The target is the Cyanophage baseplate Pam3 plug gp18 domain-containing protein from Peptoniphilus, possibly one domain of it.

Target sequence: MKFINIDKNQIPYEFEIVLDNSTFQFELNYNSVGDFFTVSLKKDHVKIIDNYKVVYNVELFENLKHLGVPKVVIKPFDTTGTANKADYENMNEDVFLYVLDT

Starting nanobody, numbered sequentially along the chain: QVKLQESGGGLVQPGESLTLSCAVSVRLSDDLNLGWYRQAPGKQREMVASIIGDEIKMYLDSVKGRFTVSRDNTKNTVKLQMNSLKPEDTAIYYCNASVIEDNRKKRYWGQGTQVTVSS

Modelled complex:
Amino acid sequence: MKFINIDKNQIPYEFEIVLDNSTFQFELNYNSVGDFFTVSLKKDHVKIIDNYKVVYNVELFENLKHLGVPKVVIKPFDTTGTANKADYENMNEDVFLYVLDT
Amino acid sequence: QVKLQESGGGLVQPGESLTLSCAVSVRLSDDLNLGWYRQAPGKQREMVASIIGDEIKMYLDSVKGRFTVSRDNTKNTVKLQMNSLKPEDTAIYYCNASVIEDNRKKRYWGQGTQVTVSS
């Protein structure tokens, strides 16, 4: 299963997906006050989503698909079902940002 | 069980280019995170570039626009094109493969290849 491999000491991460002649840039950040990750999204170098909260078992941009987001499913979860949140301690240890086929 | 062998390192002048290559002992599936890490003396190993499947690429901010990662599924190779090299790029460069099996991340490393950019 595809996943976004994170070295937590190197955040922010940026990764790119090219679909349908558009370049989508994802910037992964960490909020140390609330202990959660965020993702900002650019389409063709124009920011369209800023600091979307990464929520356990919730597809990125699930409620914002009208904004021209890429047709990929990216979701943070633990395949064993033991975790119930995505935080600094468990990200890239038990909880992974999986890239799912639709 | 995944074996990785880097090649293409060397000594270059600032502004020059190098191409690193990594031979991978297994078929390059879409489940593999493939990429390049580097470690300078006295520093932690850091991700430089990563490719997931054929379409998802990640880069360290300081190398964006200068470095390009690619994979050749026919030859089972991963390449790093390094342009406009700077003295701060001096490091041992490691090929890496990472995959999740049974909810565990498994990492495989090459032995590394030295890149030195004279200051």

The structures and effects described here are computed by a structural model, and though plausible, none has been verified by measurement.

## Design 1: Ser98Thr

Ser98, in the binder's CDR3, hydrogen-bonds to target Asn5. With threonine in its place, predicted binding is essentially unchanged, and the starting nanobody remains the best design so far.

Threonine rests against Asn5 without the hydrogen bond. Binder Lys105 also lets go of target Asn5 and Phe3 and finds the backbone of target Asn92, so the local changes may simply balance.

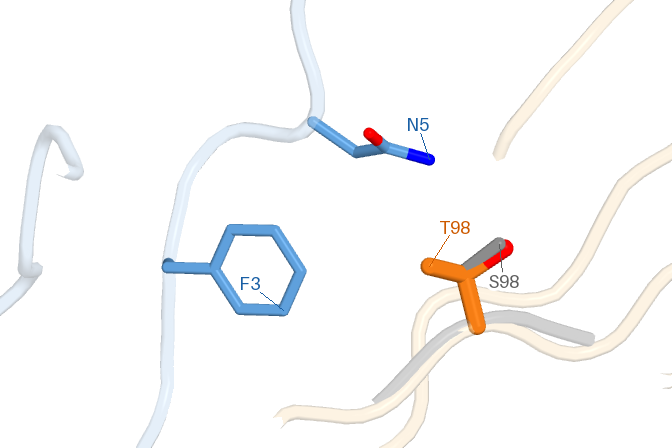
Ser98Thr beside target Phe3 and Asn5, with the old side chain in gray, the new one in orange and target residues in blue. Dashes in these pictures mark polar contacts in a single prediction; the text follows the consensus of the predictions, so the two can differ.

## Design 2: Asp30Leu/Ile56Phe

In CDR1, Asp30 lies against target Lys2, while Ile56 in CDR2 sits on a hydrophobic patch of target Ile4, Phe15, Ile17 and Val99. The pair is predicted to impair binding and is dropped.

Leu30 only grazes Lys2, and Phe56 trades target Val99 for Ile74. Removing an acid next to a lysine could be costly, as could fitting a rigid ring into the patch, but the two effects cannot be separated here.

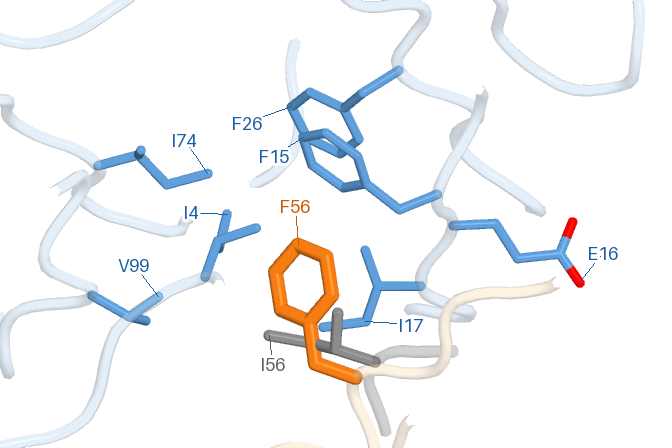
Ile56Phe with target Ile4, Phe15, Ile17, Ile74 and Val99.

## Design 3: Lys57Tyr/Arg104Lys

Lys57 in CDR2 pairs backbone to backbone with target Glu16, and Arg104 in CDR3 has no lasting contact. Predicted binding is improved, making this the best design so far, and both substitutions are carried forward.

Tyr57 pairs instead with the backbone of target Val18 and packs on that residue, while binder Tyr59 takes over Glu16. Binder Ile56 moves from target Ile4 toward Leu19, and binder Met58 gains target Ile17. CDR2 seems to have shifted register along the target strand and extended the pairing. Tyrosine, which suits β-strands, is the likelier cause because Lys104 still has no steady partner, but neither substitution is tested alone.

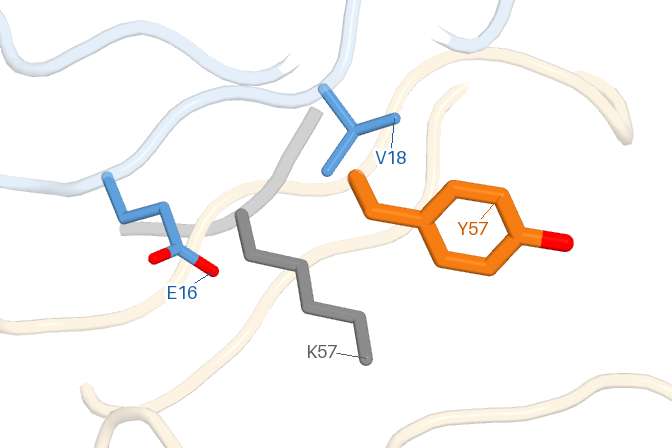
Lys57Tyr alongside target Glu16 and Val18.

## Design 4: Glu55Asp/Ser98Tyr

Glu55 in CDR2 forms a salt bridge with target Lys2, and Ser98 hydrogen-bonds to target Asn5. This design is predicted to bind about as well as design 3, which stays the best so far.

The shorter Asp55 keeps the salt bridge. Tyr98 packs on target Phe3 and Asn5 and hydrogen-bonds to the backbone of Asn92, but binder Ile56 and Met58 both leave target Ile17. There is apparently room for a ring at 98, with gains there perhaps offset along CDR2.

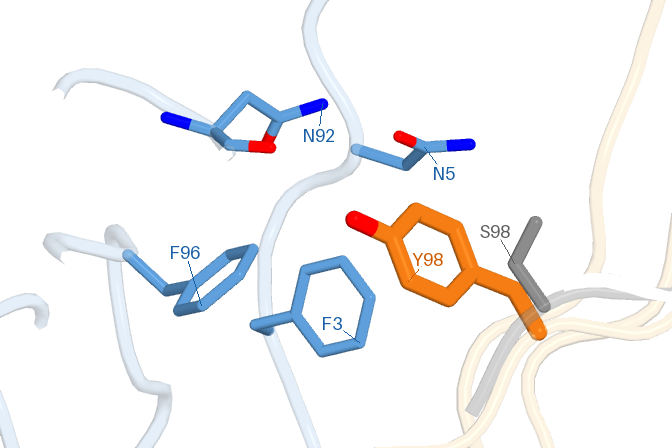
Ser98Tyr among target Phe3, Asn5, Asn92 and Phe96.

## Design 5: Ile56Val/Arg107Leu

Ile56 now covers target Ile17, Leu19 and Val99, whereas Arg107 in CDR3 only brushes target Glu93. Predicted binding is reduced, and neither substitution is kept.

Val56 reaches only Ile17, and Leu107 makes just a glancing contact with target Asn5. The backbone pairing of binder Asp61 with target Glu14 also disappears. A smaller side chain at 56 may loosen the whole strand, though the lost arginine could contribute.

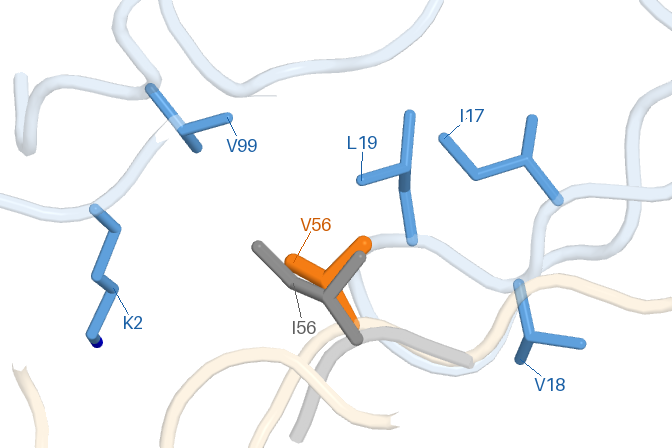
Ile56Val with target Ile17, Leu19 and Val99.

## Design 6: Asp31Ile

Asp31 in CDR1 rests on target Met1 and hydrogen-bonds to its backbone. The isoleucine variant is predicted to bind far worse and is discarded.

The model cannot place this binder with confidence, so there are no new contacts to interpret. An isoleucine side chain cannot accept a hydrogen bond, which suggests that a polar hold on the start of the target chain matters.

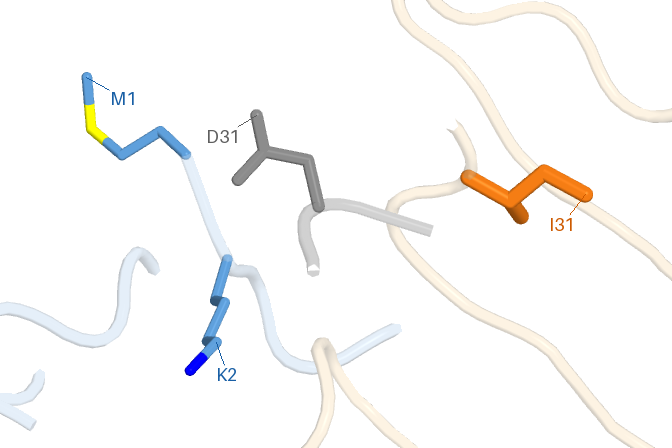
Asp31Ile near target Met1 and Lys2, with the variant laid onto the earlier design's pose.

## Design 7: Asp30Trp/Gly53Asp

Asp30 in CDR1 and Gly53 in CDR2 are both in marginal contact with target Lys2. The substitutions leave predicted binding about where it was, so design 3 stands.

Trp30 hardly engages Lys2, while Asp53 forms a salt bridge with it. Binder Glu55 already offers that lysine a countercharge, so another acid may add little. Binder Ile56 also slips off target Ile17.

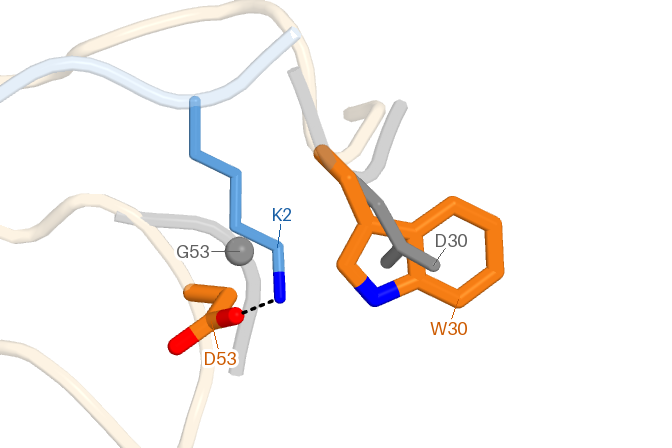
Asp30Trp/Gly53Asp around target Lys2.

## Design 8: Asn33His

Asn33 in CDR1 packs on target Phe3 and hydrogen-bonds to its backbone. Histidine is predicted to impair binding severely and is not retained.

His33 scarcely meets Phe3, and the hydrogen bonds from binder Ser98 to target Asn5 and from binder Lys105 to target Asn92 go too. A compact amide probably fits against the target backbone in a way that the bulkier ring cannot, with the disturbance spreading to CDR3.

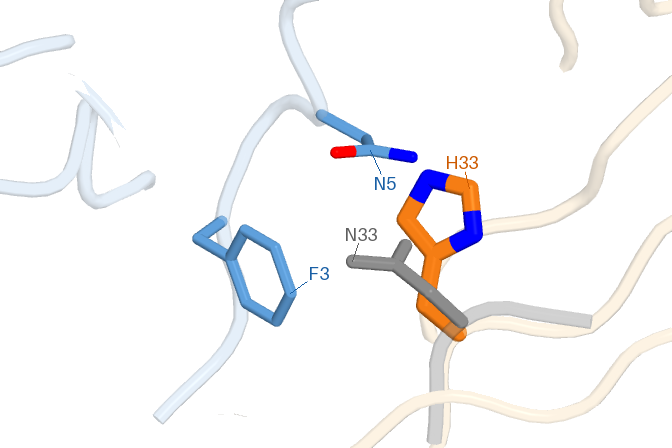
Asn33His next to target Phe3 and Asn5.

## Design 9: Ile56Val/Tyr57Phe

Ile56 contacts target Ile17, Leu19 and Val99, and its neighbor Tyr57 both packs on target Val18 and pairs with its backbone. The variant is predicted to bind worse, leaving design 3 in place.

Phe57 keeps the packing but loses the backbone bond. As in design 5, Val56 holds only Ile17, and binder Asp61 unpairs from target Glu14. That recurrence casts suspicion on the valine, although it has a companion substitution each time.

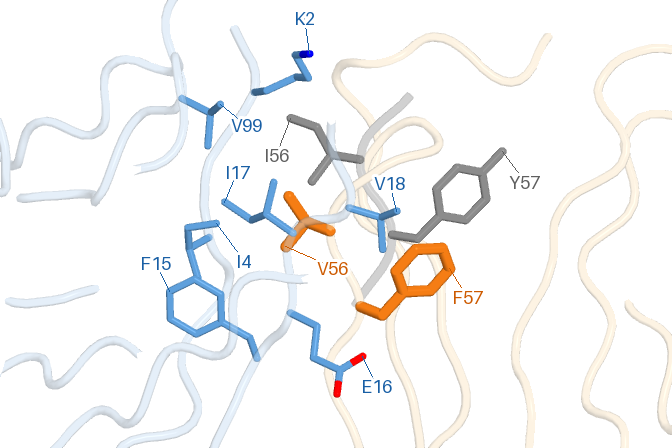
Ile56Val/Tyr57Phe with target Ile17, Val18 and Val99.

## Design 10: Asp31Glu/Tyr59Pro

Asp31 binds the backbone of target Met1, and Tyr59 in CDR2 is paired with the backbone of target Glu16. Predicted binding is greatly reduced, and the pair is dropped.

Glu31 preserves the Met1 contacts, but Pro59 loses Glu16 and lies on target Tyr13. Binder Ile56 leaves its hydrophobic partners, while Tyr57 moves onto target Ile4, Phe15 and Ile17. Proline has no backbone NH and fits poorly in a strand, so it is the likelier source of this rearrangement.

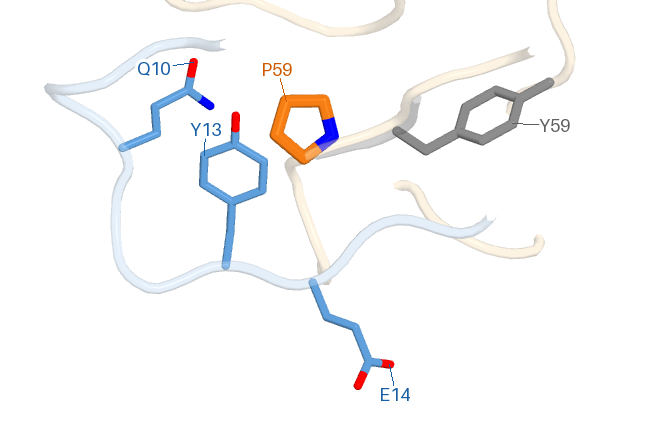
Tyr59Pro near target Gln10, Tyr13 and Glu14, with the old binder laid onto the new pose.

## Design 11: Ile100Val

Ile100 in CDR3 sits against an aromatic cluster of target Phe3, Phe96 and Tyr98. Predicted binding is about the same with valine, and isoleucine stays.

Val100 keeps both phenylalanines but falls short of Tyr98, which suggests that the tyrosine contact contributes little.

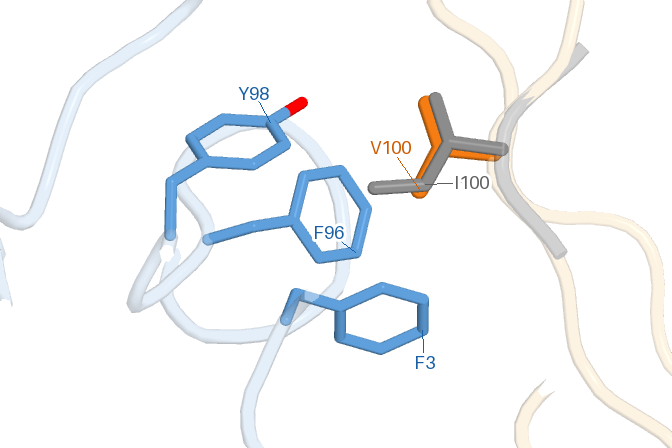
Ile100Val facing target Phe3, Phe96 and Tyr98.

## Design 12: Lys105Leu

Lys105 in CDR3 lies across target Phe3 and Phe96 and hydrogen-bonds to the backbone of target Asn92. Leucine is predicted to improve binding, and this becomes the best design so far.

Leu105 gives up the hydrogen bond and keeps both rings. It probably covers them without the cost of holding a flexible, charged side chain against a nonpolar surface. Elsewhere, binder Ile52 gains target Phe3 and Ile4, binder Tyr59 takes over packing on target Val18 from Tyr57, and binder Ile56 leaves target Ile17.

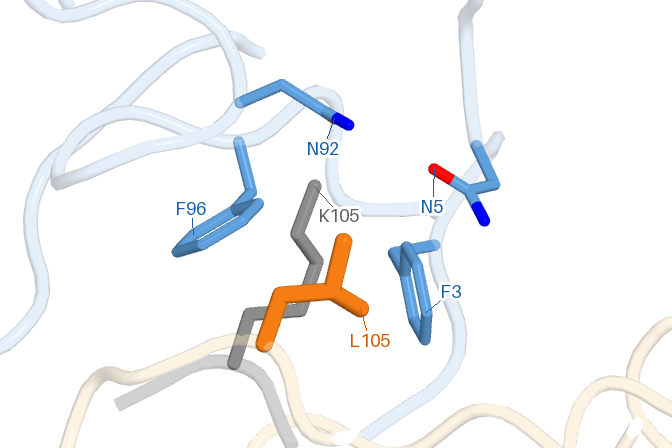
Lys105Leu with target Phe3, Asn5, Asn92 and Phe96.

## Design 13: Leu32Tyr/Val99Thr

Leu32 in CDR1 has no stable target contact, and the binder's Val99 in CDR3 just skims target Phe3. Together the substitutions are predicted to improve binding, and both pass into the new best design so far.

Neither residue gains a contact, so direct interactions do not explain the result. An effect on loop shape is possible, since binder Met47 gains a backbone hydrogen bond to target Asp7, binder Glu55 packs on target Lys2, and binder Met58 on target Ile17.

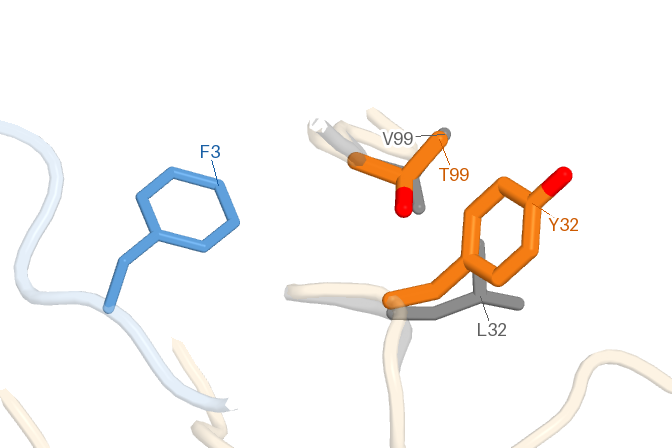
Leu32Tyr/Val99Thr near target Phe3.

## Design 14: Tyr57Phe

Tyr57 at this stage holds target Val18 through the backbone alone. Removing its hydroxyl makes no appreciable difference to predicted binding, so design 13 remains the best so far.

Phe57 keeps the backbone pairing, and the hydroxyl appears dispensable. This adds to the suspicion that Val56 was the problem in design 9, though the background has since changed.

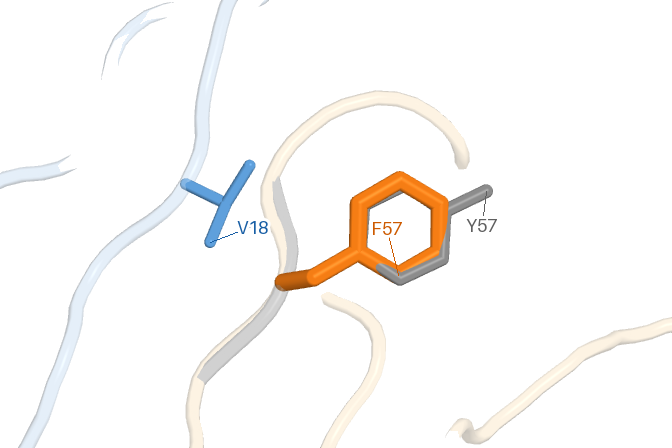
Tyr57Phe beside target Val18.

## Design 15: Asn33Asp/Leu105Phe

Asn33 packs on target Phe3 and bonds to its backbone, while Leu105 covers target Phe3 and Phe96. This combination is predicted to bind worse and is set aside.

Asp33 turns from Phe3 to target Asn5, which Phe105 also touches while keeping both rings. The binder's framework loses hydrogen bonds from Tyr37, Gln44 and Met47 to target Asn5, Gln10 and Asp7, respectively. Aspartate lacks the amide NH₂ that can donate to a backbone carbonyl, but crowding by phenylalanine could also be responsible.

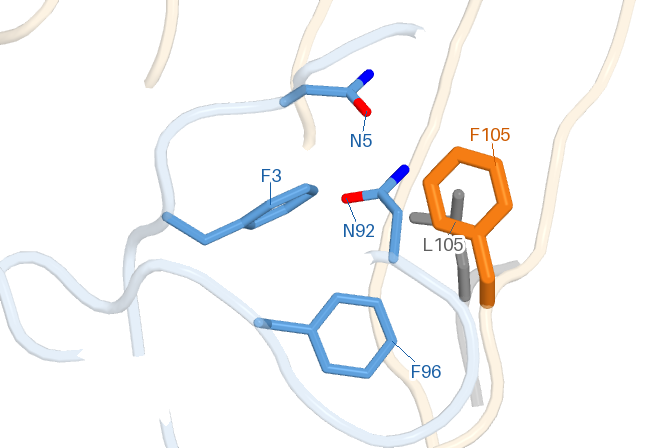
Leu105Phe among target Phe3, Asn5, Asn92 and Phe96.

## Design 16: Leu105Val

Leu105 spans target Phe3 and Phe96. With valine, predicted binding is reduced, and leucine is retained.

Val105 touches Phe96 but not Phe3, and a new hydrogen bond from binder Arg107 to target Asn5 does not appear to compensate. Being hydrophobic seems insufficient here, as the side chain must also reach both rings.

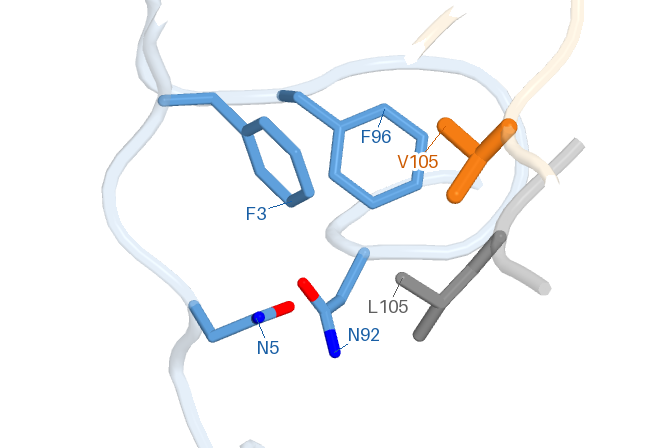
Leu105Val with target Phe3 and Phe96.

## Design 17: Tyr57Trp

Tyr57 is backbone-paired with target Val18. Tryptophan leaves predicted binding effectively unchanged and is not carried forward.

Trp57 maintains the pairing and packs on Val18, and binder Ile56 regains target Leu19 and Val99. These additions bring no clear benefit, which suggests that any of these aromatic residues will serve while the backbone pairing holds.

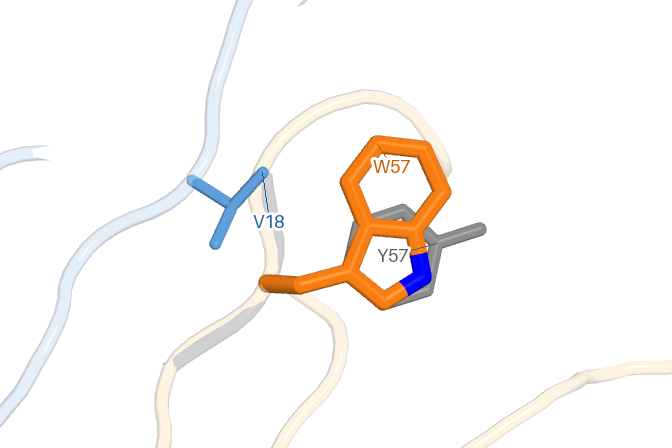
Tyr57Trp beside target Val18.

## Design 18: Tyr57Arg/Asn103Gly

Tyr57 pairs with target Val18. Asn103 in CDR3 hydrogen-bonds to target Asp78, Thr79 and the backbone of Asp94, and rests on Thr80. Replacing both is predicted to impair binding, so design 13 stands.

Arg57 pairs with target Glu16, as the original lysine did, and Gly103 has no side chain to sustain the polar network. The hydrogen bonds from binder Tyr37, Gln44 and Met47 are lost as well. Either the return to the old register or the loosened CDR3 could account for the result.

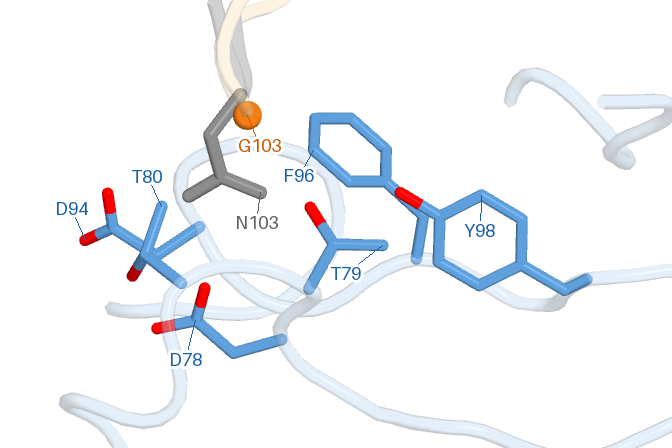
Asn103Gly near target Asp78, Thr79, Thr80 and Asp94.

## The best design overall

Design 13 carries Leu32Tyr/Lys57Tyr/Val99Thr/Arg104Lys/Lys105Leu relative to the starting nanobody. It is predicted to bind far better, with a confidently modelled interface.

Final sequence: QVKLQESGGGLVQPGESLTLSCAVSVRLSDDYNLGWYRQAPGKQREMVASIIGDEIYMYLDSVKGRFTVSRDNTKNTVKLQMNSLKPEDTAIYYCNASTIEDNKLKRYWGQGTQVTVSS

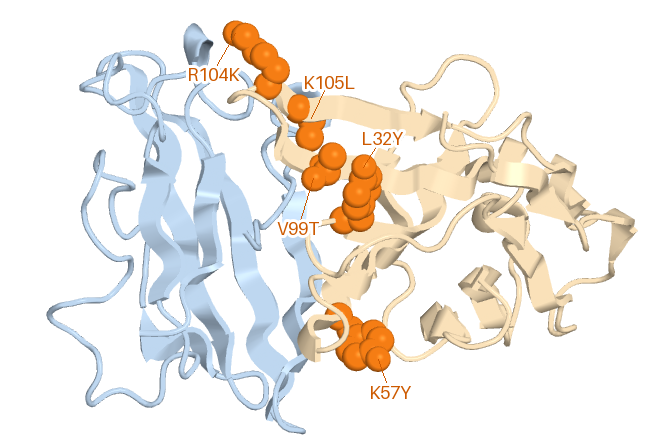
The whole final complex, with the target in pale blue, the binder in pale orange and the side chains that differ from the start as orange spheres.

## What this target wants from a binder

The predictions favor a binder strand running along target Glu14, Glu16 and Val18, paired through the backbones of binder Asp61, Tyr59 and Tyr57. Position 57 accepts tyrosine, phenylalanine or tryptophan, whereas lysine and arginine go with the less favorable register. Binder Ile52 and Met58 supply hydrophobic packing over target Phe3, Ile4, Phe15 and Ile17. Isoleucine is the safer choice at 56, though it makes no steady contact in the final model.

At the start of the target chain, the predictions favor an acid at binder position 31 for the Met1 backbone, asparagine at 33 for the Phe3 backbone, and an acid at 55 for Lys2. Target Phe3 and Phe96 are best served by leucine at binder position 105 and isoleucine or valine at 100. Around these, the final model has polar contacts worth preserving: binder Asn103 with target Asp78, Thr79 and Asp94, binder Lys104 with Asp94, and binder Tyr37, Gln44 and Met47 with target Asn5, Gln10 and Asp7.

The clearest things to avoid in the binder are isoleucine at 31, histidine at 33, and a short or charged side chain at 105. Proline at 59, valine at 56, aspartate at 33 and glycine at 103 are also suspect, though each appears only alongside another substitution. Extra contacts at binder positions 53, 57 and 98 bring no clear predicted gain, so keeping the strand paired and the aromatic patch covered appears to matter more.